# A nanobody against the sulfur carrier ThiS

ThiS is a small sulfur carrier protein of thiamine biosynthesis, and the target here comes from Victivallis vadensis. Its binding site combines a mostly hydrophobic strand surface with neighboring loops and the C-terminal tail. The binder is a 126-residue nanobody. All structures are modeled, so every effect on binding is a prediction rather than a measurement.

Target sequence: MKINFNENEYETEAGTTLAAFLAAQKVNTARLILEYNGEVLDPAAELSGIVLNEGDRINAFSLVAGG

Starting nanobody: QVQLVESGGGLVQAGDSLRLSCAASGRILDNYAMAWFRQAPGKEREFVAAILWSEDGTYYADSVRGRFTISKDNAKNTVNLRMNSLKSEDTAIYYCAALALIGEDSPPGGNPKNYWGQGTQVTVSS

Structure prediction before any mutation:
């Protein structure tokens, strides 16, 4: 199935969760702003419980503390 | 409870600069980022810029990198967006947000809630 991640198209297997997808993309999760289909998620979201669908949009913005 | 109020929007010409401010009423916790989003007519809301509230760290959308600068004043409980070299495609309602960050350091307790302002209109004429 096709999904949009940070404005790029990706193919992934049916049944893939949002957590598994982010892990596969090696997203830095230390300080993350995560948008899923227009909704900015908060820490209460269970990312392993969100199953991706055809055409889903994911934007992930990792804020790295300055150093 | 946090309430966010944006100000500084207006009508400007392409190439102009504009400064938006966001005033927060209430305490913003350490594991938050302040952010700006925008929504043009007929389009979905899009990310513009973010800044860590209690640490150094910023992030910009590619479309604004090098033209916009996000800054904060923790003592005044405000965040600002300086917009230089404005273009007609920057026309949108700009929203301030206080976002609870997802991460390994997120406390399991507490009340992690995102807060949104009501928006301020920026119009850039050609």

Numbering runs sequentially along each chain, not by an antibody scheme. The nanobody's CDR3 loop lies across target Arg31 to Leu34 and Val40 to Pro43, while CDR2 meets target Arg31 and the tail from Phe61 onward. Each mutant is built from, and compared with, the current lead, the best design up to that point. Replacements always refer to the binder.

## Leu52His

Leu52, in CDR2, rests against target Arg31, Leu63 and Ala65. Our model suggests that Leu52His enhances recognition of the target, and this mutant becomes the current lead.

Histidine keeps only the Arg31 contact. In CDR3, binder Ile102 gains a backbone hydrogen bond to target Arg31, while binder Glu104 loses one to target Thr29. A flat, polar ring may suit the arginine's guanidinium group better than leucine does.

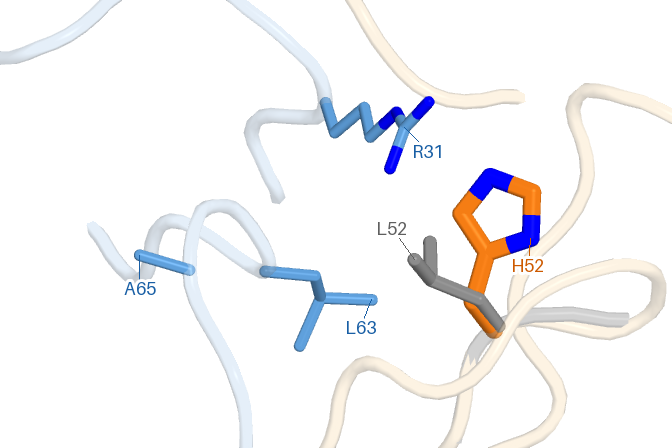
Leu52His beside target Arg31, Leu63 and Ala65, with the old side chain gray, the new one orange and target residues blue. Throughout, dashed lines are the polar contacts of just the one model drawn; only those that persist from model to model count as bonds in the text.

## His52Asp

His52 lies against target Arg31. With aspartate in its place, the predicted interaction suffers greatly.

Asp52 forms a salt bridge with that arginine, but binder Glu55 loses its own. Binder Tyr59 shifts from target Phe61 to Leu63, and binder Arg45 loses its hydrogen bond to target Gly38. The new charge seems to displace an existing partner and unsettle the interface, so His52 stays.

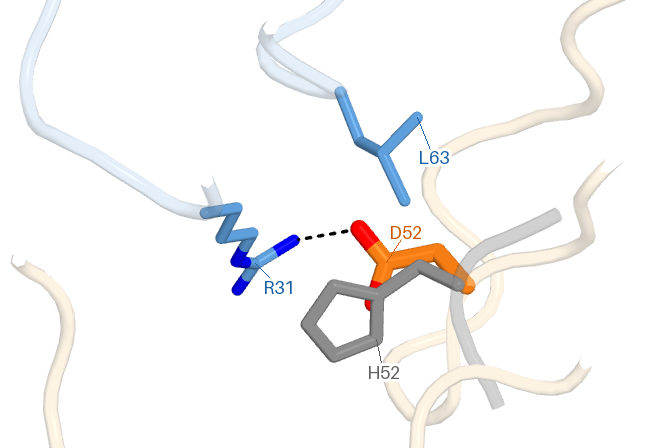
His52Asp with target Arg31 and Leu63.

## His52Tyr/Ile102Asp/Pro112Phe

Besides His52 at target Arg31, this mutant alters two CDR3 residues. Ile102 hydrogen-bonds through its backbone to target Arg31 and Leu32 and nestles among Leu32, Leu34, Leu41, Asp42 and Pro43. Pro112 touches target Pro43. The predicted effect on the binder's hold is a severe loosening.

No reliable binding arrangement emerges. A carboxylate among leucines and beside target Asp42 is a plausible cause, though the three replacements cannot be separated.

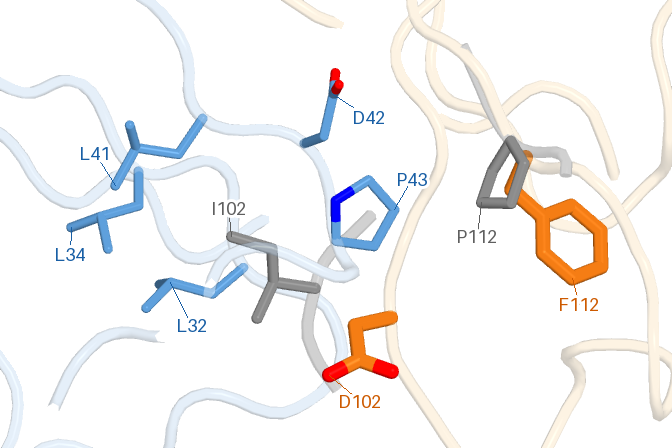
Ile102Asp and Pro112Phe with target Leu32, Leu34, Leu41, Asp42 and Pro43.

## Ala50Asn

Ala50, in CDR2, just grazes target Ile33 and Leu63. All told, the Ala50Asn mutant is predicted to bind far more weakly.

The model cannot place it with confidence. Alanine's slight contact may conceal a tight, nonpolar space where a larger amide finds neither room nor hydrogen-bond partners.

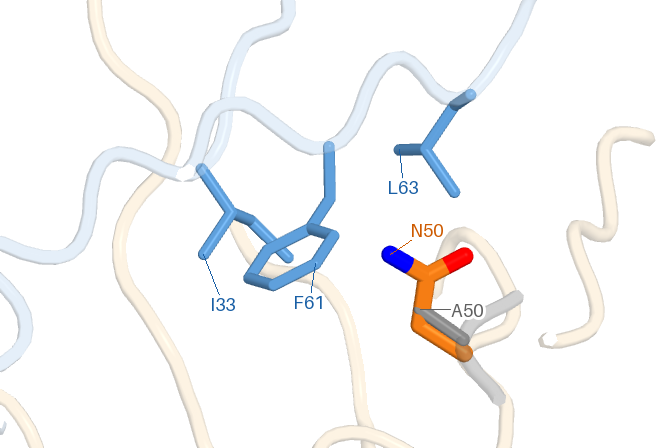
Ala50Asn with target Ile33, Phe61 and Leu63.

## Ala50Val/Ile51Leu/Glu55Val

In CDR2, Ala50 brushes target Ile33 and Leu63, Ile51 brushes Leu63, and Glu55 forms a salt bridge with target Arg31. This mutant's modeled grip is much looser than the current lead's.

Its position on the target is uncertain. Valine cannot maintain the salt bridge, and crowding at position 50 would fit the asparagine result, but neither cause is isolated.

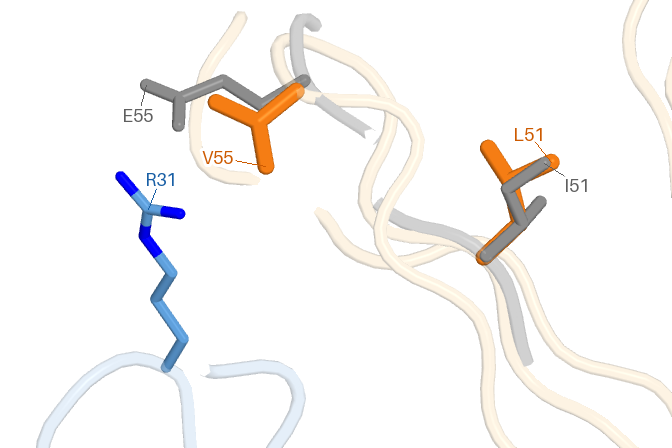
Glu55Val and Ile51Leu near target Arg31, with the mutant overlaid on the current lead's pose.

## Leu99Trp/Leu101Tyr/Gly103Thr

In CDR3, Leu99 covers target Ile33 and Val40, Leu101 meets target Arg31, Ile33 and Leu63, and Gly103 skims target Thr29 to Arg31. Our model suggests that these replacements greatly hinder recognition.

No dependable complex results. All three add bulk, which may keep the loop from settling against the target's strand.

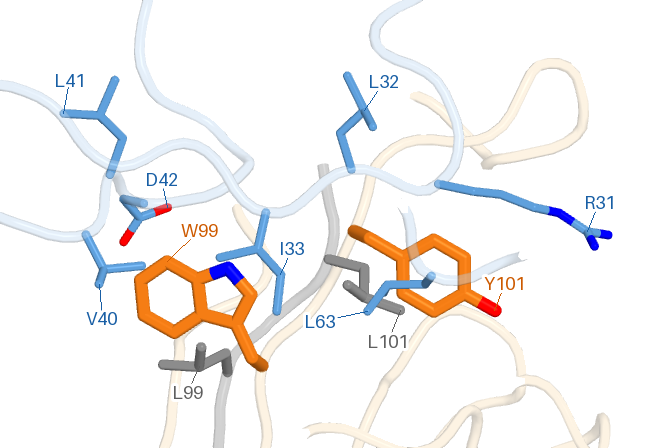
Leu101Tyr and Leu99Trp with target Arg31, Ile33, Val40 and Leu63.

## His52Phe/Gly57Val/Tyr59Arg

Within CDR2, His52 contacts target Arg31, Gly57 lightly touches target Leu63, and Tyr59 lies on target Phe61. The computed interaction suffers badly.

Phe52 leaves the arginine for target Ser62 and Leu63, Val57 leans on Leu63, and Arg59 hydrogen-bonds to the backbone of both target residues. Binder Ile102 loses its hydrogen bond to target Arg31 and its packing on Leu32. The new contacts with the tail apparently fail to repay those losses.

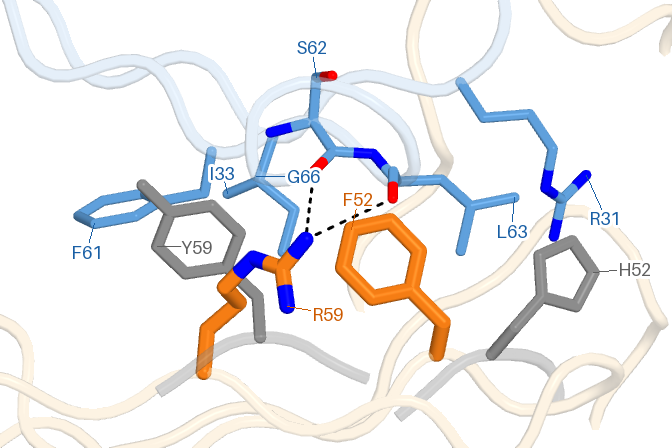
Tyr59Arg and His52Phe with target Arg31, Phe61, Ser62 and Leu63.

## Ala100Gly/Leu101Ser/Ile102Trp

These consecutive CDR3 residues span the site: Ala100 at target Pro43, Leu101 over target Ile33, and Ile102 among the target's leucines. The binder's predicted hold becomes far looser.

The model finds no convincing placement. Glycine and serine remove nonpolar surface, while tryptophan demands more room, and any of these could contribute.

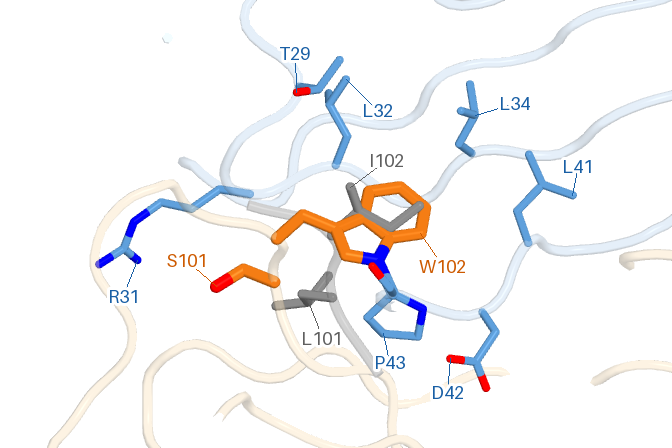
Ile102Trp and Leu101Ser with target Arg31, Leu32, Leu34, Leu41 and Pro43.

## Leu99Arg/Leu101Ala/Ile102Gly

Leu99, Leu101 and Ile102 together cover target Leu32, Ile33, Leu34, Val40 and Leu41. Overall, this mutant is expected to bind much more weakly.

Again the binding arrangement is unresolved. Trimming two hydrophobic side chains and putting a charge on the third probably leaves CDR3 little to offer this greasy surface.

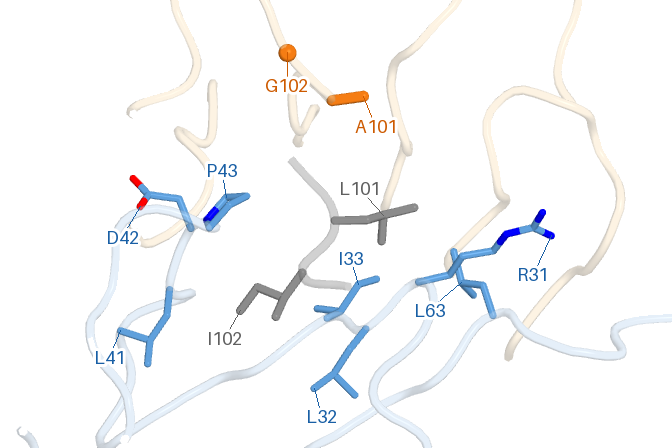
Ile102Gly and Leu101Ala near target Arg31, Leu32, Ile33 and Leu41, overlaid on the current lead's pose.

## Ala100Glu

Ala100 sits against target Pro43. The Ala100Glu mutant's predicted grip is about as tight as before.

Glutamate keeps that contact, perhaps because its flexible chain can turn the charge toward solvent. Binder Glu104 gains a salt bridge with target Arg31, but binder Ile102, Pro112 and Asn114 lose contacts along target Val40 to Pro43. The current lead retains alanine.

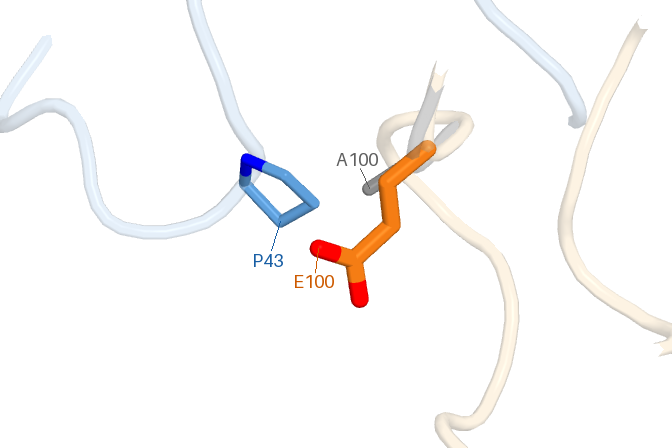
Ala100Glu with target Pro43.

## Gly103Ser

Gly103 passes lightly over target Thr29, Ala30 and Arg31. Our model suggests that Gly103Ser hinders recognition.

Serine still brushes Thr29 and Ala30, though no longer Arg31, and binder Glu104 gains a hydrogen bond to target Thr29. These small shifts do not explain the decline.

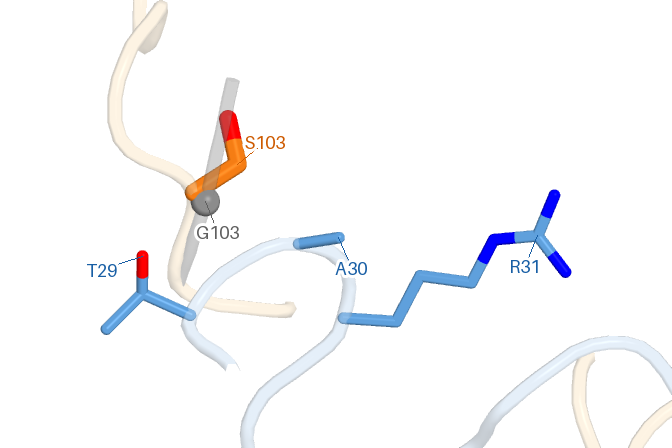
Gly103Ser with target Thr29, Ala30 and Arg31.

## Gly103Asn

The same glycine, beside target Thr29 to Arg31, now becomes asparagine. The modeled interaction is essentially unaffected, and glycine stays.

Asn103 rests on target Ala30, and binder Glu104 gains a backbone hydrogen bond to target Thr29. Binder Leu101 and Asn114 lose touch with target Leu63 and Val40, respectively. Since the larger asparagine is tolerated, size alone cannot account for the serine result.

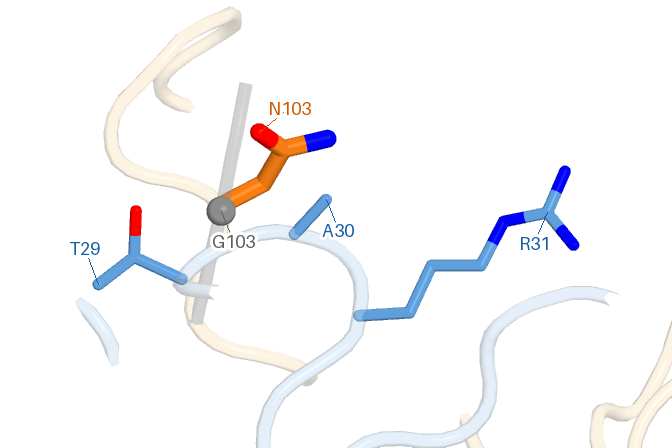
Gly103Asn with target Thr29, Ala30 and Arg31.

## Gly57Tyr/Tyr59Ala/Asp105Thr

In CDR2, Gly57 scarcely reaches target Leu63, and Tyr59 lies on target Phe61. In CDR3, Asp105 forms a salt bridge with target Arg31. The predicted hold becomes much tighter, and this mutant takes over as the current lead.

Tyr57 spreads across target Arg31, Leu63, Val64 and Ala65, Ala59 meets Leu63, and binder Thr58 gains a backbone hydrogen bond to target Val64. Thr105 makes no lasting contact, and binder Glu55 also loses its salt bridge to Arg31. Relocating the aromatic ring plausibly lets the target's tail lie along CDR2, although the credit belongs to the three replacements jointly.

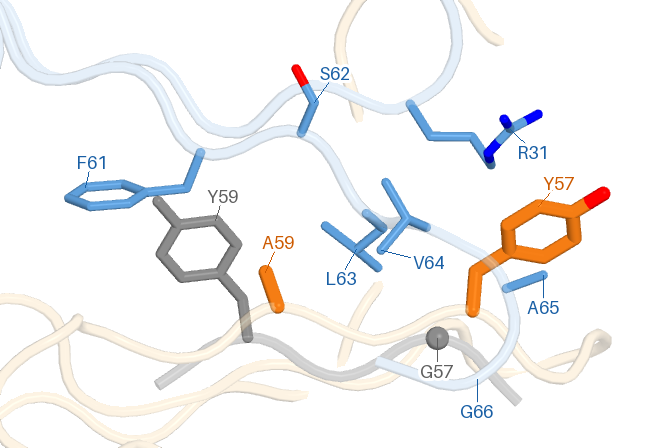
Gly57Tyr and Tyr59Ala with target Arg31, Phe61, Leu63, Val64 and Ala65.

## Ile51Val

Ile51 has only a glancing contact with target Leu63. On balance, the Ile51Val mutant is predicted to bind no differently.

Valine touches the same residue just as lightly, suggesting that the missing carbon does little at the interface. Isoleucine is retained.

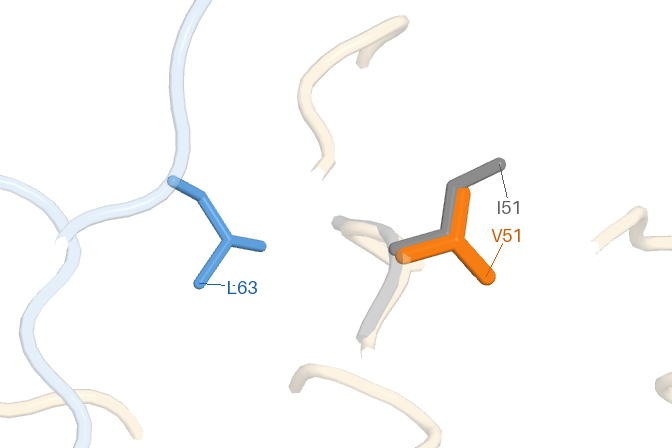
Ile51Val with target Leu63.

## Ile102Tyr

In the current lead, Ile102 contacts target Leu32, Leu34, Leu41 and Asp42, with a backbone hydrogen bond to Leu32. The Ile102Tyr mutant's computed grip is neither appreciably tighter nor looser.

Tyrosine keeps these contacts, reaches target Pro43 and Leu47, and adds hydrogen bonds to the target backbone at Arg31, Asp42 and Ala45. The pocket evidently accepts a ring, but the cost of burying a hydroxyl may offset the additions. Ile102 stays.

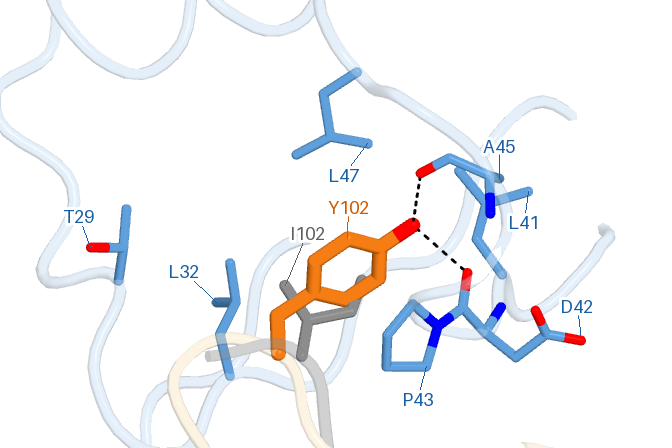
Ile102Tyr with target Leu32, Leu41, Asp42, Pro43, Ala45 and Leu47.

## Tyr57Pro/Ala59Tyr/Thr105Asp

Tyr57 spans target Arg31 and Leu63 to Ala65, Ala59 touches target Leu63, and Thr105 has no steady partner. Our model suggests that putting proline at 57 while restoring the other two starting residues hinders recognition.

Pro57 reaches only target Leu63 and Val64, Tyr59 returns to target Phe61, and Asp105 finds no steady contact. Binder Glu55 regains its salt bridge, but binder Thr58 loses its hydrogen bond to target Val64. This supports the inference that close pairing with the tail matters.

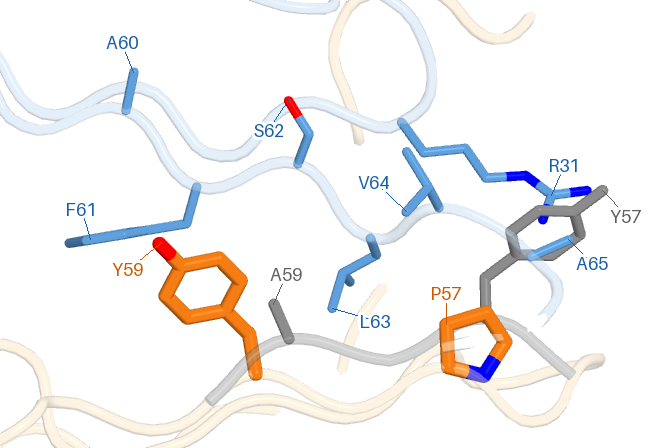
Tyr57Pro and Ala59Tyr with target Arg31, Phe61, Leu63, Val64 and Ala65.

## Ala100Tyr

Ala100 still rests on target Pro43. With tyrosine here, the predicted interaction suffers heavily.

The ring keeps that contact, while binder Ile102, Glu104 and Asn114 lose contacts with target Leu41, Arg31 and Val40, respectively. The tolerated glutamate shared two of these losses, so they are an incomplete explanation. A rigid ring may simply be harder to accommodate.

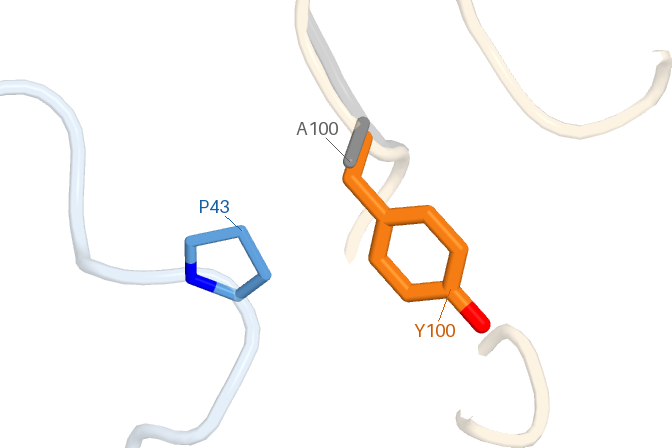
Ala100Tyr with target Pro43.

## Ala59Asp/Leu99Trp/Asn114Val

Ala59 touches target Leu63, Leu99 covers target Ile33 and Val40, and Asn114, in CDR3, hydrogen-bonds to the backbone of that valine. The expected effect is a far looser hold.

No trustworthy arrangement is found. A charge beside leucine, extra bulk and a lost amide are all possible causes. Both mutants carrying Trp99 fare poorly, but neither tests it alone.

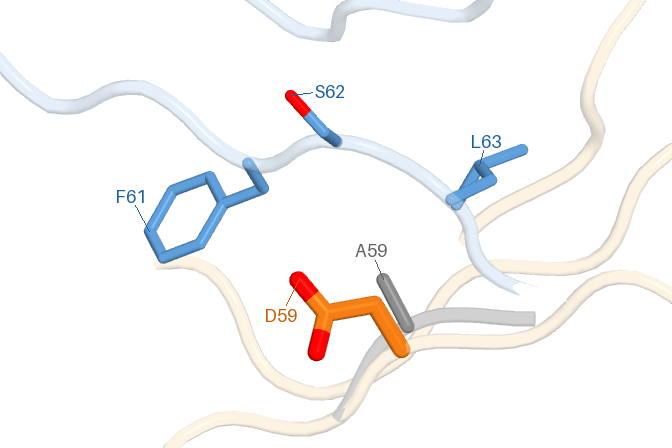
Ala59Asp with target Phe61, Ser62 and Leu63.

## Leu101Tyr

Leu101 fits against target Arg31, Ile33 and Leu63. All told, the Leu101Tyr mutant is predicted to bind far more weakly.

Tyrosine trades Ile33 for target Leu32, and binder Glu104 and Asn114 lose their contacts with target Arg31 and Val40. The long, flat ring probably cannot match leucine's close fit over the strand.

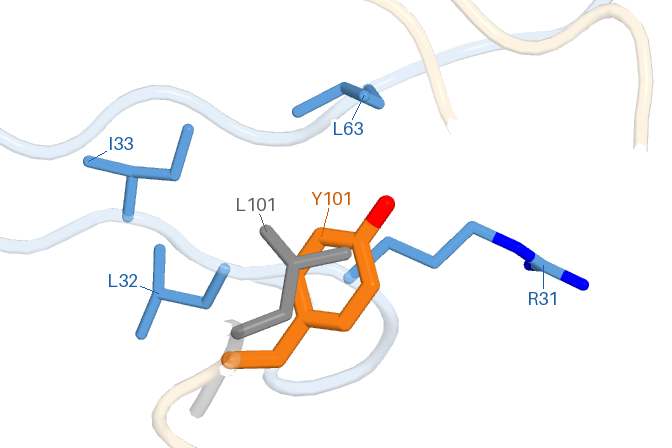
Leu101Tyr with target Arg31, Leu32, Ile33 and Leu63.

## The resulting design

The best design carries Leu52His/Gly57Tyr/Tyr59Ala/Asp105Thr. It is predicted to bind far better than the starting nanobody, with a confidently modeled interface.

Final nanobody: QVQLVESGGGLVQAGDSLRLSCAASGRILDNYAMAWFRQAPGKEREFVAAIHWSEDYTAYADSVRGRFTISKDNAKNTVNLRMNSLKSEDTAIYYCAALALIGETSPPGGNPKNYWGQGTQVTVSS

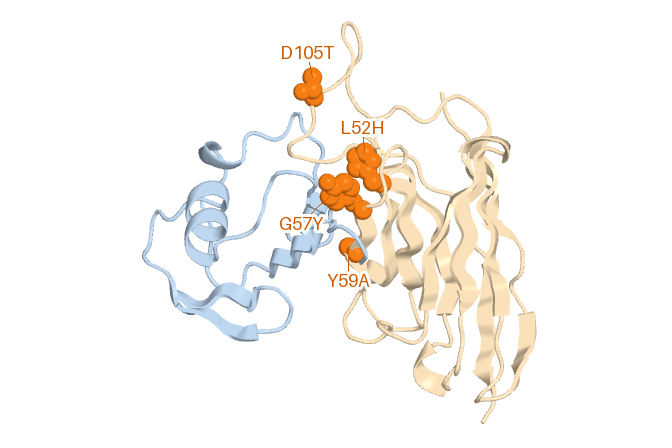
The final complex, with the target pale blue, the binder pale orange and side chains that differ from the start as orange spheres.

## What ThiS asks of a binder

The predictions favor a hydrophobic CDR3, with leucines at binder positions 99 and 101 over target Ile33. Position 102 suits isoleucine or tyrosine, filling the pocket at target Leu32, Leu34 and Leu41 while its backbone bonds to Leu32. The untested framework adds support: binder Phe37 and Trp116 cover target Val40, binder Phe47 meets target Phe61, and binder Glu44 pairs with target Arg57.

In CDR2, the models favor histidine at 52 beside target Arg31, and tyrosine at 57 with alanine at 59 along the target's tail, a pair tested only together with Thr105. Position 50 appears best left as alanine.

The predictions disfavor Asn50, Asp52, Tyr100, Tyr101 and Ser103 in the binder, as well as combinations that strip or charge CDR3's hydrophobic residues. Extra salt bridges to target Arg31 bring no dependable gain, and close nonpolar fit with backbone hydrogen bonding appears to matter more.